Engineer: The target is a (p)ppGpp synthase/HD superfamily hydrolase from Hyphomicrobiales.

Target sequence, whose residues take no prefix: MTYEAQLKKAIDIATKAHEGQSSKTGGPFIDHVRRVAEHVTGEDETLVAWLHDVVEKGPGWTFERLREEGFSQRVIDAVDAMSKRDGEDYFDFVRRSIESPLARPVKRADLTDNLAQMRQMGGDGGKFAEGLRILGETYPA

Starting antibody Fv, numbered sequentially along its heavy (H:) and light (L:) chains: VH: EVQLQQSGAELVRPGALVKLSCKASGFTITDYYIHWVKQRPEQGLEWIGWIDPEDGLWIYDPRFRGKASITADTSSNTAYLQLSSLTSEDAAVYYCATLLTEPYTAMDYWGQGTTLTVSA VL: DIQMTQSPSSLFASLGGKVTITCKASQDINKFLAWFQHKPGKGPRLLIHYASTLQPGIPSRFSGSGSGRDYSFSISNLEPEDIATYYCLQHYGGITFGGGTKLEIK

Backbone model:
């Protein structure tokens, strides 16, 4: 399956999975997903960005179902790294996500978008800022 | 049985501070966002803000910044609304509300309301 | 700011009849609209989310529809328990309630 075909499929899956969902700052949740995808530059990174909340927040979606749709295990493992587990401490989750080289740039874009959206609404985005600090300490540019 | 039980009616003086409570039973507040809503007679419902008790994220409507402070105590399964520098415009019924699921879809459970009266 | 204009502000209707309430948003809210029932002495009750999806346990005589800026809520086969004030709520950008509709039954 070509990258273009995979990208179209990832966008279609994410759009359907997030239909009717809003972000914590309002508006369609899919807009958050799109902005994250727009702020990464690799092909696999872009696929991971579009899919990064599908298993966590999309009804009926599993990692096996993504495999059945034809996504590589490399992409699926990165989506798994981006998926918070029940009862997981948020900063342990951030550390787990950034250990994956493929998920790391996607997690940076995700934290950056969440922080920007919280700040635009005048809310507290401190946990997202701390996540970015942890990422920058662990993987200095 | 899922309930949000709010504290009783308050009568306070202008300029004072009040803290209203919203205790959850039948569920754990760390699984939800907790919203607060104000209702004045003839003015309908106004959204104040929300808190995510799990990680302390919050947002306030600009009209309530500096007036309202929303907090949560996970050990008592209780959310709070603090209102400061009270005036007659703060006299209202205040509701807490929550969502069952993420991502946010709509407020699903509501408390019974707390009446706040402000008089000299 | 997204403004919600709810109409009418009050209604009279007969038992067994049907009523329709509308909400118009100042901009496209992409179906991020909910309908609530509010009775005196109680907190509001969510009836419908995402413009048209009934909450579990809500009778099918309640319905919602709409898209873009224009949304409708209907109650058919009116019963005495339907006496209440009804509100729409948008959550596309911030959170804004409509002005409410008081339903009375003769």

Analyst: None of these binders has been made or tested; structures and binding effects alike are predictions.

Engineer: Briefly, what does L:Y50K/L:Y92F do to binding?

Analyst: It is predicted to impair it greatly. L:Y50, in CDR-L2, lies against E19 and G20, whereas lysine only grazes G20. In CDR-L3, phenylalanine keeps L:Y92's contacts with G27 and P28, including the backbone hydrogen bond to G27. Losing the ring at L:50 seems the likelier cause, though neither mutation is isolated.

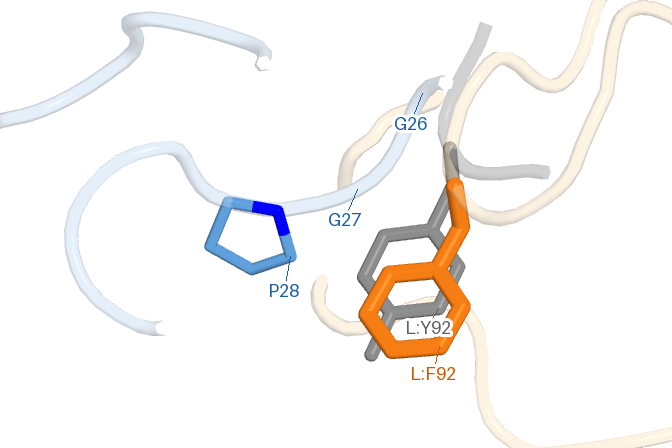
L:Y92F beside G26, G27 and P28, with the old side chain gray, the new one orange and target residues blue. The close-ups each come from a single predicted structure, whose polar contacts are dashed; the description keeps to bonds found in a majority of the models.

Engineer: Is H:E54Y/H:L99K an improvement over the starting design?

Analyst: No, it's a large predicted step backward. In CDR-H2, H:E54 gives up a salt bridge with K84, while tyrosine rests against K84 and Y90 and hydrogen-bonds to the E88 backbone. H:99, in CDR-H3, has no stable target contact either way, but a charge there might disturb the loop, whose H:P103 loses touch with K57.

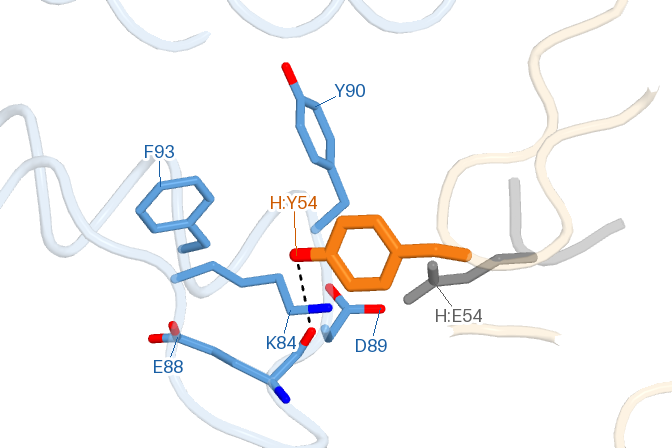
H:E54Y with K84, E88, D89 and Y90.

Engineer: Does H:E54Y/L:G94Y improve binding, or is it a liability?

Analyst: It greatly improves predicted binding and becomes the best design so far. H:Y54 makes the same contacts as in the previous mutant, which casts suspicion on H:L99K there. In CDR-L3, L:G94 only brushes T25 and M121, while tyrosine lies against M121 and hydrogen-bonds to its backbone. Both tyrosines pair a broad ring with a polar tip, and either or both may supply the gain.

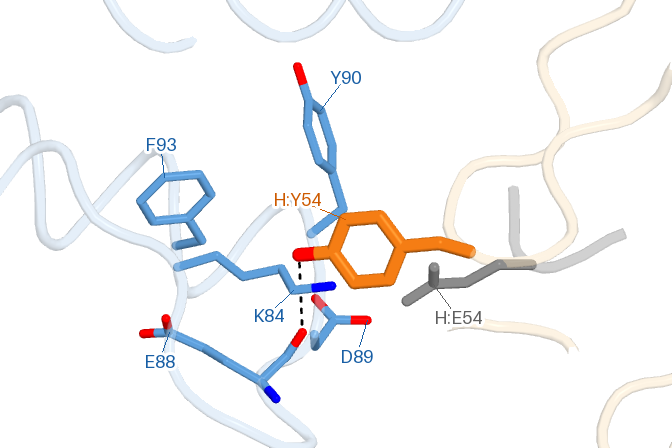
H:E54Y near K84, E88, D89 and Y90.

Engineer: And the effect of H:I59V/L:Y94F?

Analyst: Predicted binding falls below the best design so far. H:I59, in CDR-H2, touches T25, M118 and M121, but the shorter valine reaches only M118. Phenylalanine at L:94 stays against M121, yet has no hydroxyl for the hydrogen bond. Either loss could matter.

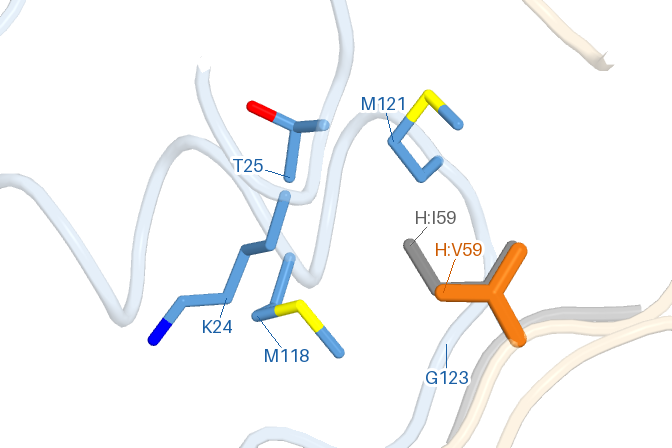
H:I59V with T25, M118 and M121.

Engineer: Is H:W58F/L:Y94F a step up?

Analyst: No, the prediction is a step down. H:W58, in CDR-H2, covers G123 and D124 and makes a backbone-to-backbone hydrogen bond with D124. Phenylalanine only skims this loop, and the bond disappears. L:94 again loses its bond to M121. Both mutants lacking that hydroxyl fare worse, which suggests it helps, although each carries another mutation.

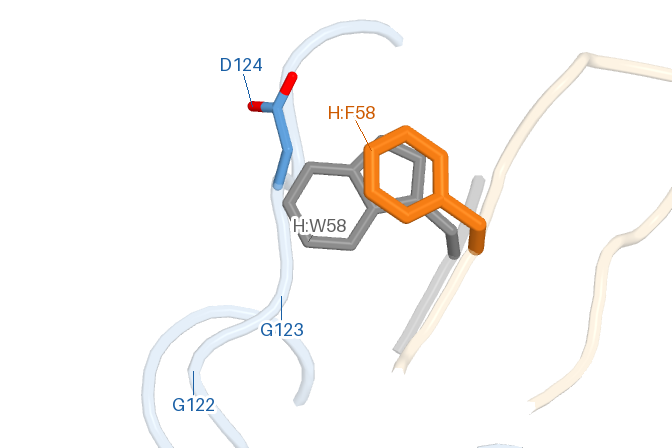
H:W58F beside G122, G123 and D124.

Engineer: Does H:L100H help or hurt?

Analyst: Neither; it's predicted to be about neutral. Neither leucine nor histidine at this CDR-H3 position holds a contact with the target, so there is probably little to gain or lose. H:L100 stays.

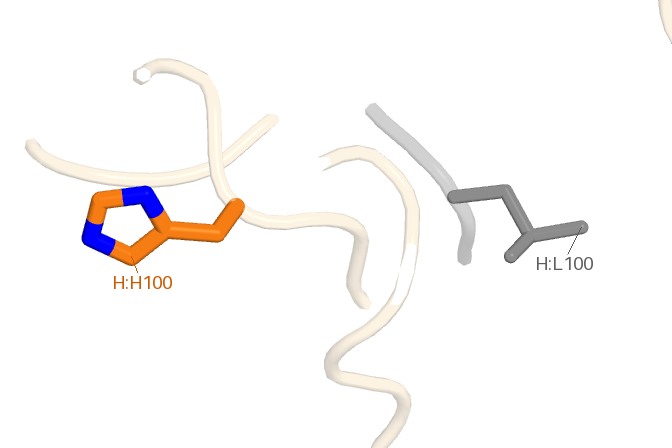
H:L100H, with the old binder laid onto the new pose and no target residue close enough to draw.

Engineer: What about H:G56W?

Analyst: It impairs predicted binding. H:G56, in CDR-H2, sits at the fringe of D124 and K127, and tryptophan merely grazes D124. The contacts explain little. Glycine may allow a backbone shape that a bulky residue disfavors.

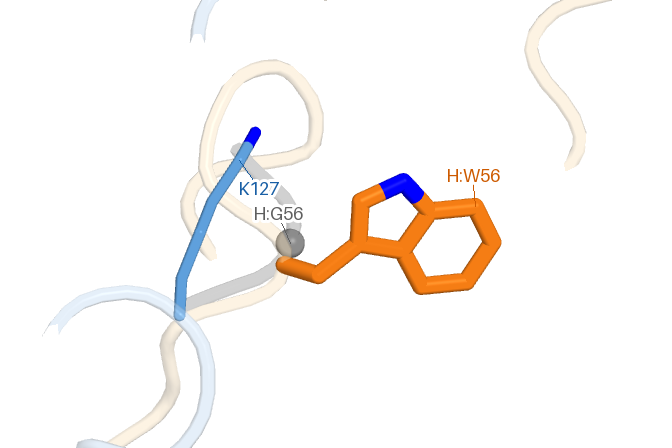
H:G56W near K127.

Engineer: Does H:W50E/H:W58Y beat the best design so far?

Analyst: No, it's predicted to be far worse. H:W50, in CDR-H2, lies against K24 and M118 and hydrogen-bonds to the K24 backbone. Glutamate hardly reaches K24, despite their opposite charges. Tyrosine at H:58 keeps the D124 bond but drops G123. H:D52 gains a salt bridge with K24, while H:E102 loses one with K57 and H:I59 leaves M121. The cost may come from these scattered losses together.

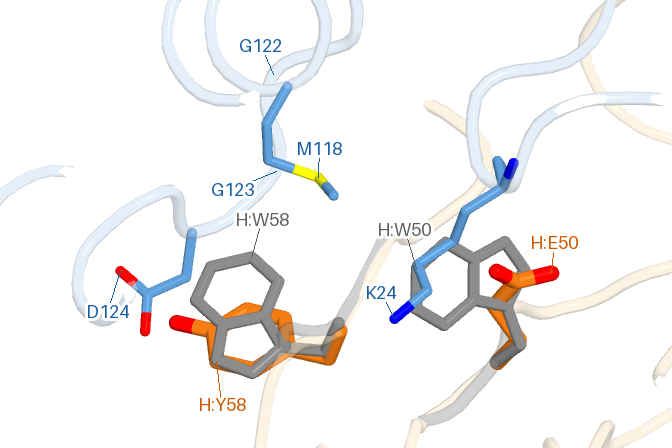
H:W50E/H:W58Y with K24, M118, G123 and D124.

Engineer: Is H:I59V/L:Y92K a help or a liability?

Analyst: A large predicted liability. The mutant has no reliably modelled placement on the target, so its contacts can't be read. The best design so far has H:I59 against T25, M118 and M121, and L:Y92 against G27 and P28. Lysine may be a poor substitute for a ring on that glycine-proline surface, but the valine could share the blame.

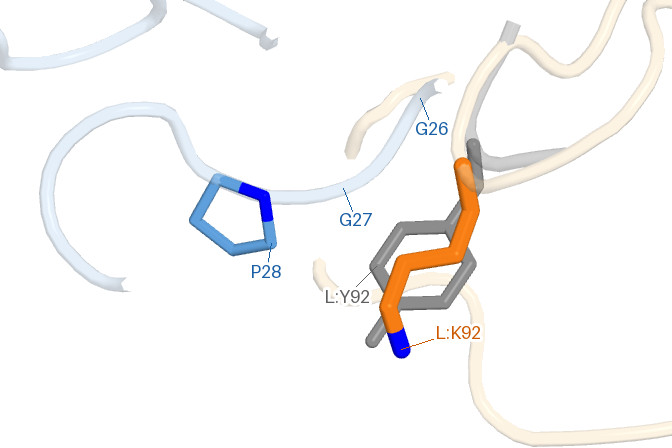
L:Y92K with G26, G27 and P28.

Engineer: How does H:D55E affect binding?

Analyst: It improves it in the prediction, making this the best design so far. Aspartate at this CDR-H2 position touches Y90 and K127, with a backbone hydrogen bond to K127. Glutamate, one carbon longer, keeps Y90 and a backbone bond to K127, and also reaches F128 and forms a salt bridge with K24. H:Y54 gains contact with D89 and a bond to K127. The extra reach apparently outweighs H:W58 losing G123 and its D124 bond, and H:I59 losing T25.

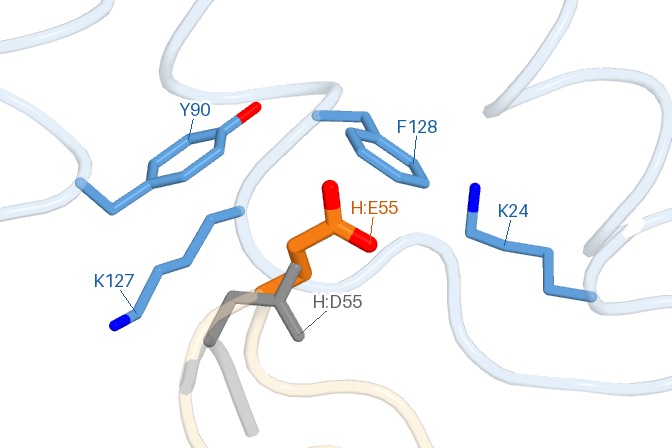
H:D55E among K24, Y90, K127 and F128.

Engineer: Is H:L57V an improvement on that?

Analyst: No, it's predicted to be on par, so leucine stays. In CDR-H2, H:L57 touches K24, M118 and F128. Valine keeps M118 and F128, and losing K24 may be offset by H:W50 regaining its hydrogen bond to the K24 backbone. A smaller side chain seems sufficient here.

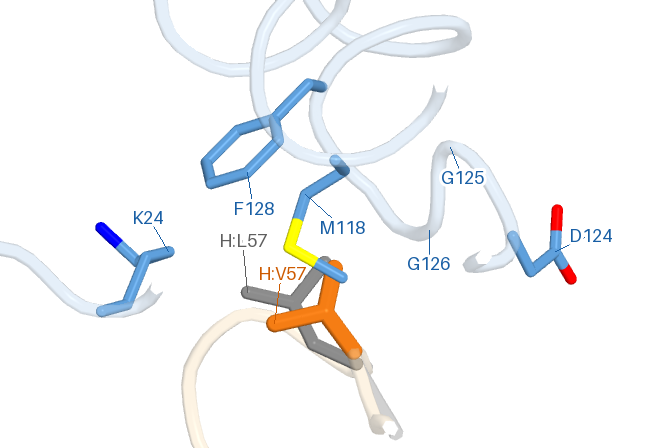
H:L57V with K24, M118 and F128.

Engineer: Does H:L57T/H:Y104P help binding or hinder it?

Analyst: It's predicted to help, and becomes the best design so far. Threonine, like valine, keeps M118 and F128 and gives up K24, but it also meets G125. H:104 holds no target contact as tyrosine or proline, though proline may stiffen CDR-H3. H:E102 regains its K57 salt bridge and L:Y50 picks up E19, while L:F32 loses G27. The credit can't be divided between the mutations.

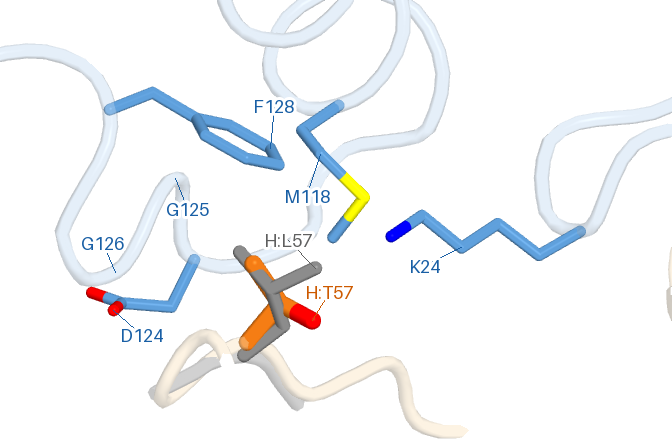
H:L57T with M118, G125 and F128.

Engineer: What does H:W58Y/H:P103R do?

Analyst: It has no real predicted effect and isn't kept. H:W58 has its backbone bond to D124 in the current design, and tyrosine preserves it while adding a further hydrogen bond to D124. In CDR-H3, arginine gives up H:P103's contact with Q21 and only brushes E56 and K57. H:E102 now touches S23, and H:P104 touches P59. Gains and losses may cancel.

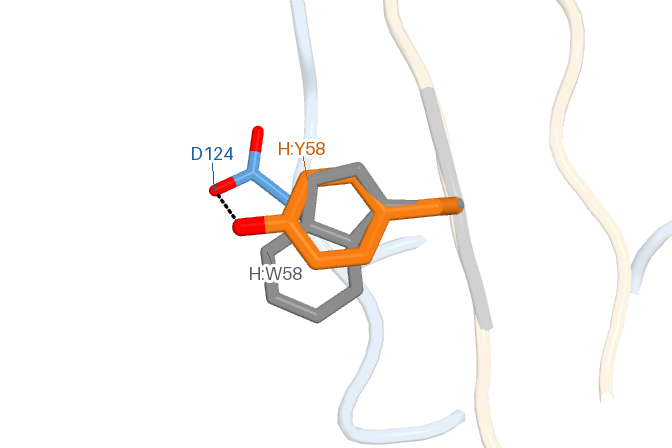
H:W58Y beside D124.

Engineer: Is H:W50E/H:P103N better than the best design so far?

Analyst: No, predicted binding is about level, and neither mutation is kept. Glutamate loses H:W50's contact with M118 and scarcely meets K24. Asparagine loses Q21, while H:I59 regains T25. The contacts don't explain why this costs so little when the earlier H:W50E mutant fared so poorly. Perhaps tryptophan matters less now that H:E55 also holds K24, but the accompanying mutation differs too.

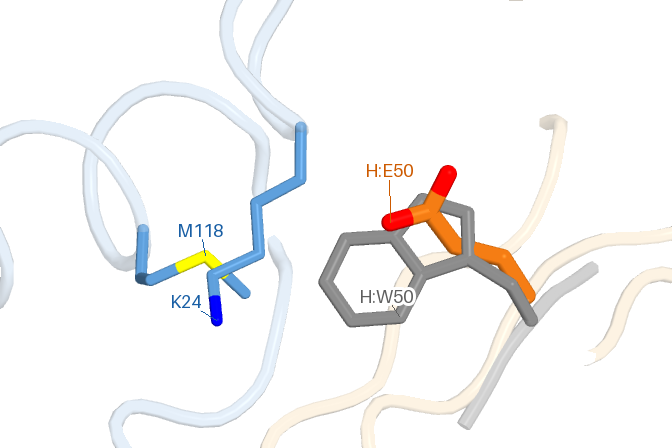
H:W50E with K24 and M118.

Engineer: Which design comes out best overall?

Analyst: The one carrying H:E54Y/H:D55E/H:L57T/H:Y104P/L:G94Y. It is predicted to bind far better than the start, with a confidently modelled interface.

Its sequence: VH: EVQLQQSGAELVRPGALVKLSCKASGFTITDYYIHWVKQRPEQGLEWIGWIDPYEGTWIYDPRFRGKASITADTSSNTAYLQLSSLTSEDAAVYYCATLLTEPPTAMDYWGQGTTLTVSA VL: DIQMTQSPSSLFASLGGKVTITCKASQDINKFLAWFQHKPGKGPRLLIHYASTLQPGIPSRFSGSGSGRDYSFSISNLEPEDIATYYCLQHYGYITFGGGTKLEIK

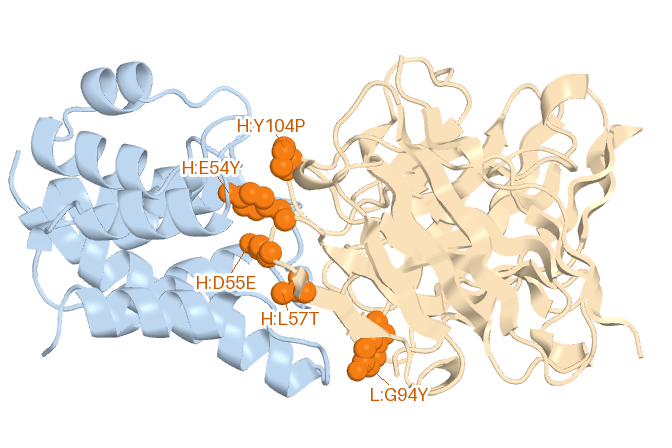
The final complex, with the target pale blue, the binder pale orange and side chains that differ from the start as orange spheres.

Engineer: So what does this target want from a binder?

Analyst: The predictions favor acidic side chains that reach its lysines: H:D52 and H:E55 at K24, H:D31 at K84 and H:E102 at K57. The clearest evidence is at H:55, where glutamate beats aspartate.

They favor tyrosine where a ring can lie on the surface and a hydroxyl can meet exposed backbone, as H:Y54 does at Y90 and E88, and L:Y94 at M121. The nonpolar patch of M118, M121 and F128 takes H:I59 and a compact residue such as H:T57, with H:W50 alongside. Tryptophan or tyrosine at H:58 holds D124, and the rings of L:F32, L:Y50 and L:Y92 cover the loop from E19 to P28.

They disfavor bulk at H:56. Less certainly, since these mutations come in pairs, they argue against lysine at L:50, L:92 or H:99, valine at H:59, and phenylalanine at H:58 or L:94. Glutamate at H:50 brings no predicted gain, so an opposite charge nearby appears not to be enough unless it reaches its partner.